User: The target is small ribosomal subunit protein bS6 from Chlamydia caviae.

Target sequence: MKEKKAQLYEGAYVFSVTLSEEARRKALEKVTSGITNYGGEILKIHDQGRKKLAYTIRGAREGYYYLIYFTVVPGVIAELWKEYHLNEDLLRFLTLKADAVKEVLEFASLPE

Starting minibinder sequence: SYYDEEYILYLGNVTVIVRGNILKIESEGETVEIPLTKKTRERIKELMYYLFNEADGDIEDVVKIVKEFQKQ

Predicted complex (target, then binder):
């Protein structure tokens, strides 16, 4: 039996700006409940607000940005990915292993 | 394939997966693998966030960005 300890991850998520505040909350709950349904734990959610995307594909674009620190057994990541692919409210997402939870963000943690 | 992906990025039509020192780009049945230099692997979070923010959902664009990043 392959058993792995839960590990810390950092997830960056961009939701569609066409979502109402209520729909956005529900979209976020779908992400977080997906993690907890697989036995993970949500440690910190940073609501980074509505931000312009760094690129322009079909005119100026914006999205609702969230950064989430969470733990899951690493094998769960692929399952979350399958669920996120079907989520039309998610424009983009990034999952990284993390070394520590950032409790306070001074800037958006995006590299240059 | 039993091991966890260390980094995963979804850009709509393109998925980028980093495991060890290999960056894999998948789109519609097409796959490209790029070996990462040691310098790039040390800056992998910077590359992944750059892709997250700057890349189009196009496999060629991602390949171009990764190769340019590795020249630095």
């Amino acid at each position: 039996m392959k058993e792995k300890k839960a590990q810390l991850y950092e997830g960056a998520y961009v939701f569609s700006v066409t979502l109402s505040e209520e729909a956005r909350r529900k979209a976020l709950e779908k992400v977080t409940s997906g993690i907890t349904n697989y036995g993970g734990e949500i440690l910190k959610i940073h609501d980074q607000g509505r931000k312009k995307l760094a690129y322009t594909i079909r005119g100026a674009r914006e999205g609702y940005y969230y950064l989430i620190y969470f733990t899951v057994v690493p094998g769960v990541i692929a399952e979350l990915w399958k669920e996120y692919h079907l989520n039309e409210d998610l424009l983009r997402f990034l999952t990284l292993k993390a070394d520590a939870v950032k409790e306070v963000l001074e800037f958006a943690s995006l590299p240059e | 394939s039993y091991y966890d992906e260390e980094y995963i990025l979804y850009l709509g039509n393109v998925t980028v997966i980093v495991r060890g020192n290999i960056l894999k780009i998948e789109s519609e049945g097409e796959t490209v693998e790029i070996p990462l230099t040691k310098k790039t692997r040390e800056r992998i979070k910077e590359l992944m966030y750059y892709l997250f923010n700057e890349a189009d959902g196009d496999i060629e664009d991602v390949v171009k960005i990764v190769k340019e990043f590795q020249k630095q």

All structures and binding effects discussed here are computed predictions, not measurements.

Say whether Y7D in the binder raises predicted binding.

Expert: It does. Tyr7, in the binder's first strand, rests against target Leu96. Asp7 keeps that contact and adds a hydrogen bond to the backbone of target Lys97, so a short hydrogen-bond acceptor seems to suit this strand edge. Binder Tyr49 loses its contact with target Ala12, and binder Leu51 its backbone hydrogen bond to target Arg92. The variant becomes the template, the design on which further changes are made.

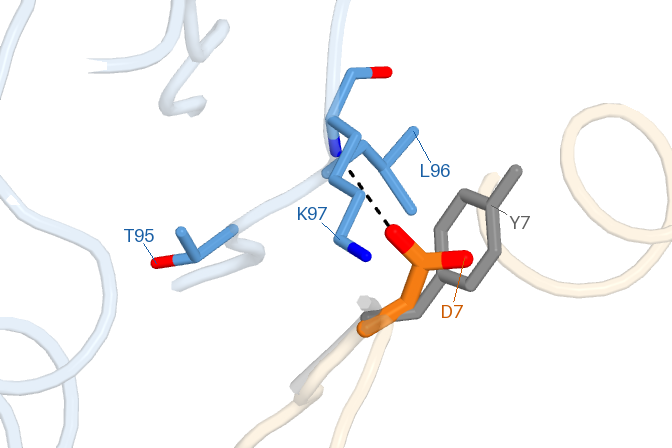
Y7D beside target Thr95, Leu96 and Lys97, with the old side chain gray, the new one orange and target residues blue. In every panel, a dashed line is a polar contact in that particular model; the text counts only contacts that most of the models share.

User: Does the variant with Y2D and D61S still hold onto the target as well as before?

Expert: No, it is predicted to hold on less well. Binder loop position 2 has no lasting target contact as either residue. Asp61, in the binder's second helix, forms a salt bridge with target Arg58 that serine gives up. That loss is a plausible cause, though the paired changes cannot be separated.

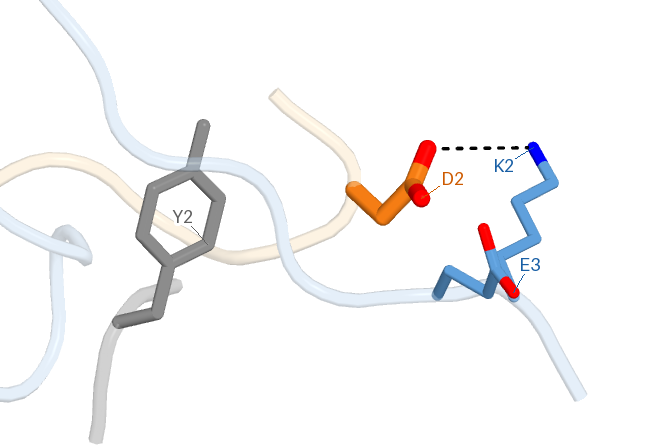
Y2D near target Lys2 and Glu3, with the old binder laid onto the new pose.

User: Claim: the G57A variant is a better binder than the template. Agree or disagree?

Expert: Disagree; it is modelled to bind worse. Binder Gly57 only grazes target Arg92, and alanine adds an equally faint touch on target Tyr55. These contacts don't explain the drop, although this loop may need glycine's backbone freedom.

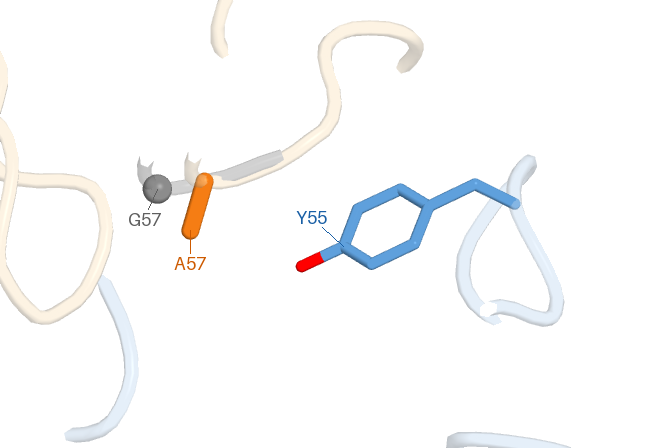
G57A beside target Tyr55.

User: Say whether D7W raises binding.

Expert: It doesn't; it lowers predicted binding. Tryptophan still lies against target Leu96 but loses the hydrogen bond to the Lys97 backbone. Both aromatic residues at binder position 7 trail aspartate, suggesting that this bond is worth more than bulk. Asp7 stays.

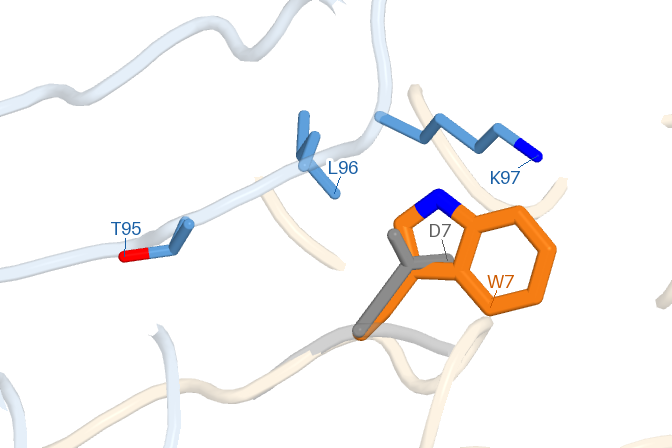
D7W beside target Thr95, Leu96 and Lys97.

User: With E6K and I8L together, does the binder hold on as well as before?

Expert: Yes, about as well in the predictions. The binder's loop residue Glu6 touches target Lys97, while Lys6 finds no steady partner. In the first strand, Leu8 does what Ile8 does, sitting against target Trp81 and pairing backbones with target Thr95. Binder Leu51 regains its hydrogen bond to target Arg92, but with no net gain the template is unchanged.

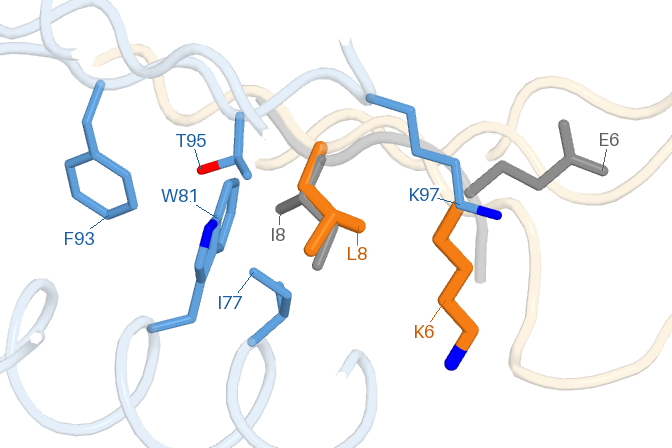
I8L and E6K with target Ile77, Trp81, Phe93, Thr95 and Lys97.

User: Claim: the L11P variant binds better than the template. Agree or disagree?

Expert: Disagree; its computed binding is worse. Binder Leu11, in the loop after the first strand, leans on target Arg92. Proline touches both Arg92 and Leu91, but binder Asp7 loses its hydrogen bond to target Lys97. Proline's rigid backbone may disturb how the preceding strand lies.

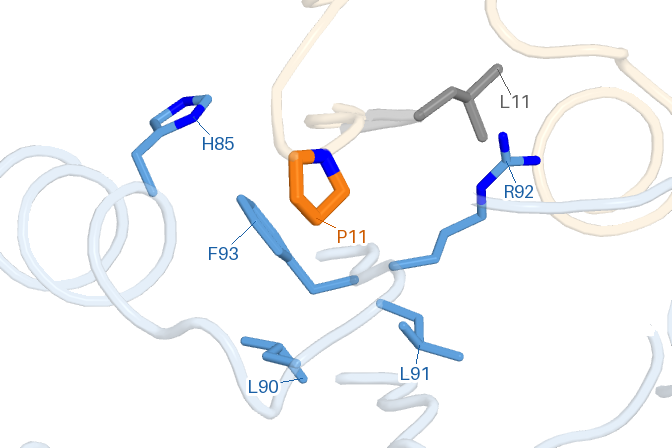
L11P near target Leu91, Arg92 and Phe93, with the old binder laid onto the new pose.

User: Say whether Y2K raises binding.

Expert: It doesn't; predicted binding is flat. Neither tyrosine nor lysine at this loop position engages the target steadily, which fits the result. Binder Ile8 picks up target Ile77, and binder Leu51 bonds to target Arg92 again, without a clear benefit. The change is not kept.

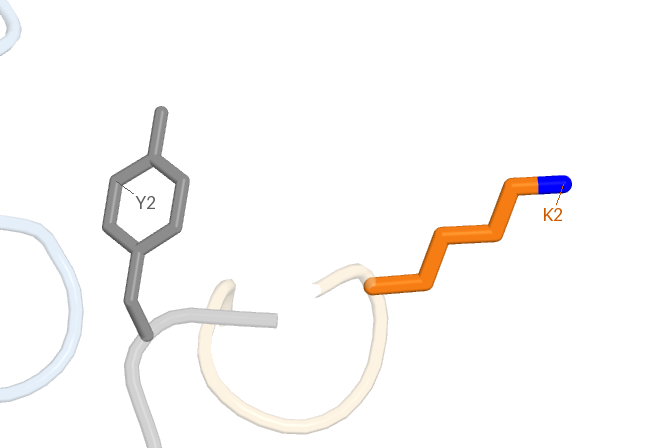
Y2K with the old binder laid onto the new pose and no target residue near enough to draw.

User: Does the K45E variant still hold onto the target as well as before?

Expert: No, it is expected to hold on less well. Lys45, in the binder's first helix, rests on target Leu96. Glutamate keeps that contact but brings a negative charge close to target Glu10, so repulsion is the likely cost.

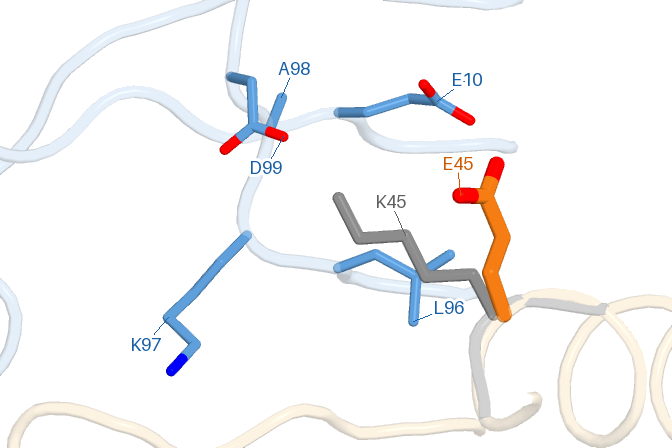
K45E with target Glu10, Leu96 and Asp99.

User: Claim: the variant with E6A and K45R is a better binder than the template. Agree or disagree?

Expert: Agree, it is predicted to bind better. Binder Arg45 stays on target Leu96 and forms a salt bridge with Glu10, despite the target's positive Lys102 nearby. Binder Ala6 gives up target Lys97 and just brushes Ile77. Elsewhere, binder Glu5 gains a salt bridge with target Lys4 and a contact with Pro74, and binder Ile8 reaches target Ile77. The bridge to Glu10 is an attractive explanation, but neither change is tested alone. Both enter the template.

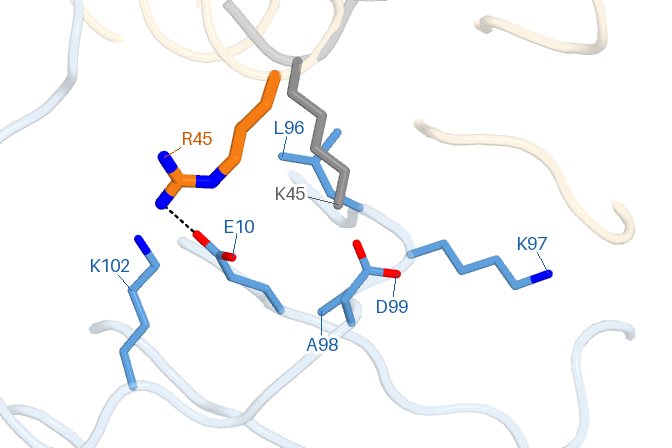
K45R with target Glu10, Leu96 and Lys102.

User: Say whether L9F raises binding.

Expert: It doesn't; it lowers predicted binding sharply. Leu9, in the binder's first strand, nestles against target Leu94, whereas phenylalanine only skims Leu94 and Trp81. Binder Glu5 loses both new contacts, and binder Asp7 its hydrogen bond. The ring probably fits poorly where leucine sits, unsettling the strand.

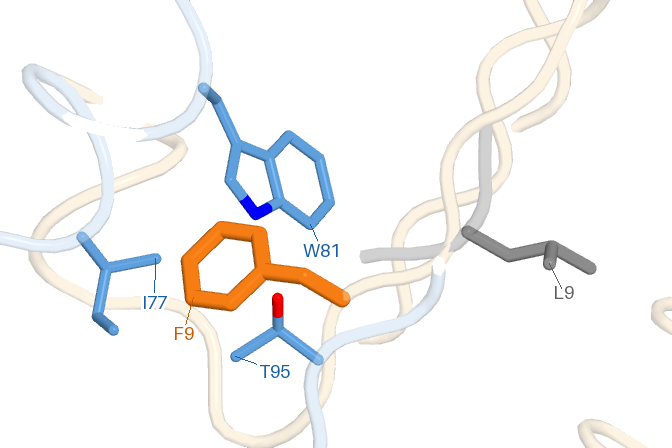
L9F with target Ile77, Trp81 and Thr95, the old binder laid onto the new pose.

User: Does the variant with L9D and R45G hold on as well as the template?

Expert: No, its modelled hold is far weaker, and the pose shifts. Binder Asp9 leaves target Leu94 for His85 and Phe93, hydrogen bonding to both, while binder Asp7 trades target Lys97 for backbone pairing with Thr95. This suggests that the strand slips out of register. Binder Gly45 loses the bridge to target Glu10 and scarcely reaches Leu96. Either change could do the damage.

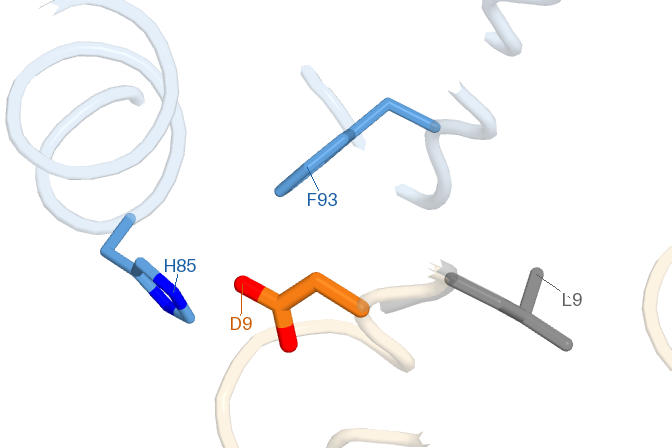
L9D with target His85 and Phe93, the old binder laid onto the new pose.

User: Claim: the L9H variant is a better binder than the template. Agree or disagree?

Expert: Disagree; it is predicted to bind far worse. Histidine still meets target Leu94, but the binder shifts, its Tyr3 leaving target Ala78 and Trp81 and its Glu5 leaving target Lys4. Taken together, the variants at position 9 suggest a need for both leucine's shape and its nonpolar character.

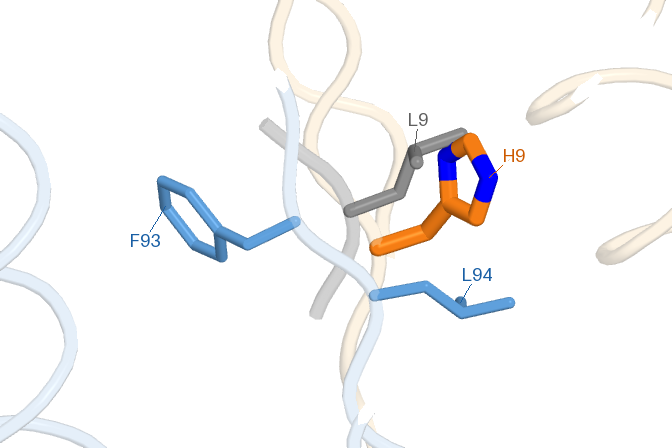
L9H beside target Phe93 and Leu94.

User: Say whether F52I raises binding.

Expert: It doesn't; computed binding is about level. Phe52, in the binder's first helix, touches target Ala12, Val14, Tyr65, Arg92, Phe93 and Leu94. Isoleucine retains only Arg92 and Phe93, along with the backbone hydrogen bond to Arg92. Binder Asn53 gains a hydrogen bond to target Tyr65, which may offset the lost packing. The template keeps Phe52.

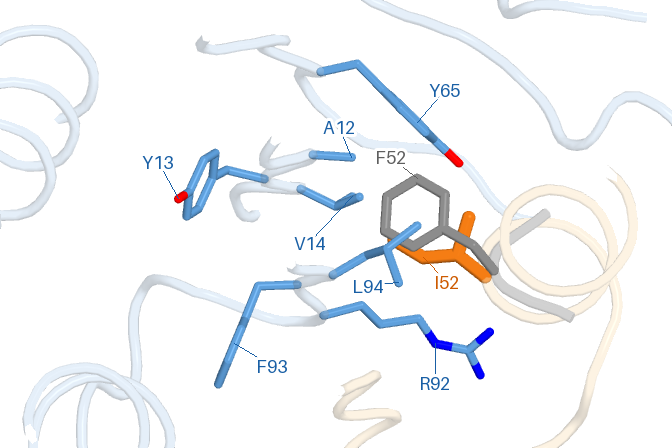
F52I among target Ala12, Val14, Tyr65, Arg92, Phe93 and Leu94.

User: Does the F52Q variant still hold onto the target as well as before?

Expert: Yes, it is predicted to hold about as well. Glutamine loses most of the ring's packing but stays against target Arg92, keeps the backbone bond to it and hydrogen bonds to the backbone of target Ala12. Binder Asn53 again bonds to target Tyr65. Polar contacts seem able to stand in for the ring, but the change is not adopted.

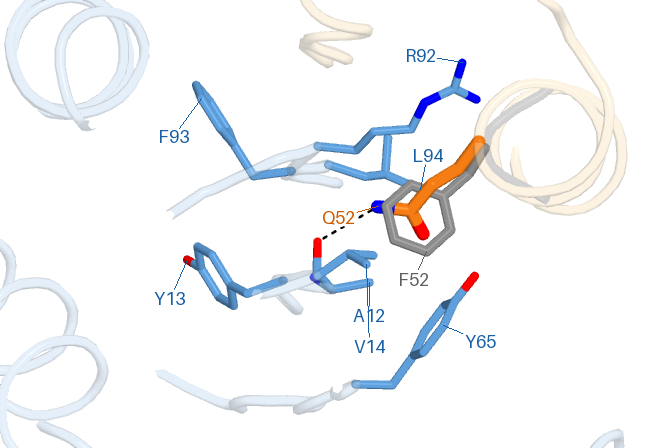
F52Q among target Ala12, Val14, Tyr65 and Arg92.

User: Claim: the variant with L11W and R45N binds better than the template. Agree or disagree?

Expert: Disagree; its predicted binding is much worse. Binder Trp11 adds target Leu91 to the contact with Arg92, while binder Asn45 keeps target Leu96 but loses the bridge to Glu10. The pose moves, and binder Glu5, Asp7 and Ile8 each lose an interaction. Bulk in the loop, the missing charge or both could be responsible.

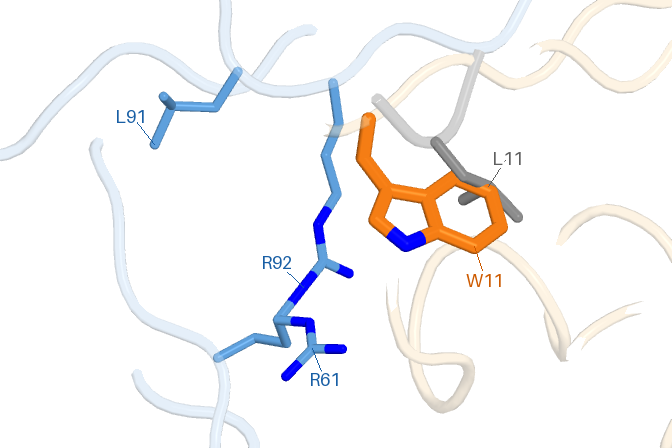
L11W with target Arg61, Leu91 and Arg92.

User: Say whether I8L alone raises binding.

Expert: It does in the predictions, and it joins the template. Like isoleucine, binder Leu8 lies on target Trp81 and pairs with the Thr95 backbone, though it no longer reaches Ile77. Binder Tyr10 now also meets target Trp81 while losing a hydrogen bond to the His85 backbone, and binder Glu5 loses its contacts. Better packing around Trp81 may account for the gain. The same change is neutral alongside E6K on an earlier template, so its benefit seems to depend on context.

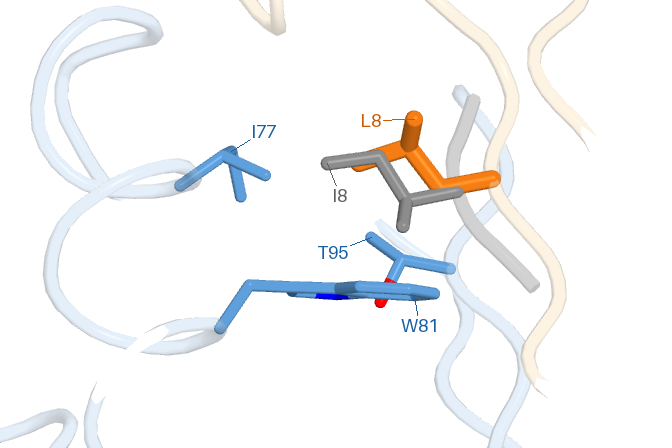
I8L beside target Ile77, Trp81 and Thr95.

User: Does the F52L variant hold on as well as this new template?

Expert: Yes, its expected hold is about the same. Leucine covers less of the target than the ring does, touching Val14 and Arg92 and keeping the backbone bond to Arg92. Once more, binder Asn53 bonds to target Tyr65, possibly compensating. Phe52 stays.

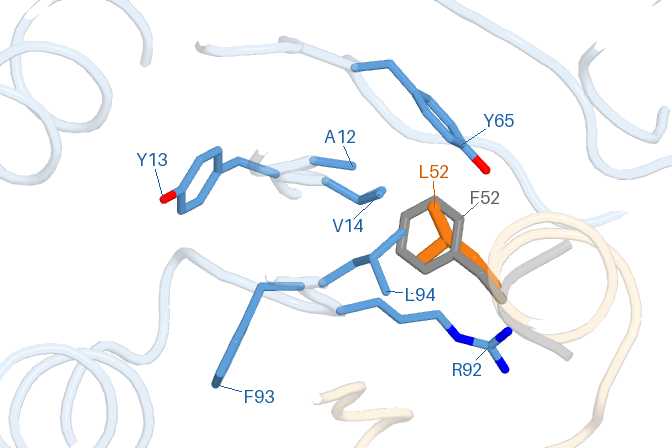
F52L among target Ala12, Val14, Tyr65 and Arg92.

User: Claim: the L8E variant is a better binder than the template. Agree or disagree?

Expert: Disagree; it is modelled to bind far worse. Binder Glu8 keeps target Trp81 and Thr95, and even adds contact with Phe93 and a hydrogen bond to His85. However, binder Tyr10 comes off Trp81. Burying a charge among aromatic rings probably costs more than the added contacts repay.

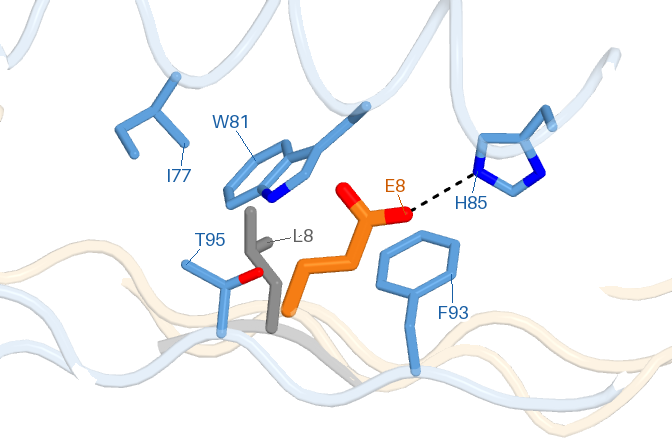
L8E with target Trp81, His85, Phe93 and Thr95.

User: Which design is best overall, and what does this target want from a binder?

Expert: The best is the template carrying E6A, Y7D, I8L and K45R. It is predicted to bind far better than the starting design, and its interface is modelled with confidence.

Final sequence: SYYDEADLLYLGNVTVIVRGNILKIESEGETVEIPLTKKTRERIRELMYYLFNEADGDIEDVVKIVKEFQKQ

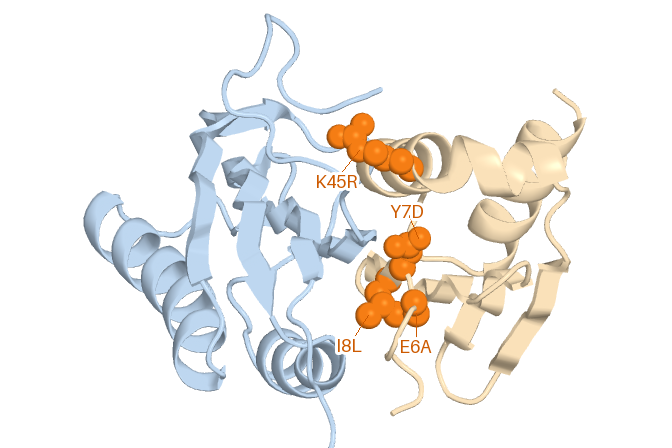
The final complex, with the target pale blue, the binder pale orange and side chains that differ from the start as orange spheres.

The predictions favor a binder strand whose positions 8 and 10 pair backbones with target Thr95 and Phe93. Along it, they prefer aspartate at 7 to bond to the target's Lys97 backbone, leucine at 8 against target Trp81 and leucine at 9 against target Leu94. Binder Tyr3 and Tyr10 also gather around Trp81, though neither is varied.

In the binder's first helix, Met48 and Tyr49, also unvaried, cover target Leu94 and Leu96. A positive side chain appears best at 45, where arginine bridges to target Glu10. Position 52 is tolerant despite its broad contacts: phenylalanine, isoleucine, leucine and glutamine fare alike, all keeping the backbone bond to target Arg92.

The predictions disfavor aromatic residues at 7, rings at 9, negative charge at 8 or 45, proline at 11 and alanine in place of Gly57. Aspartate at 9, tryptophan at 11 and removal of Asp61 are also suspect, although each appears only alongside another change.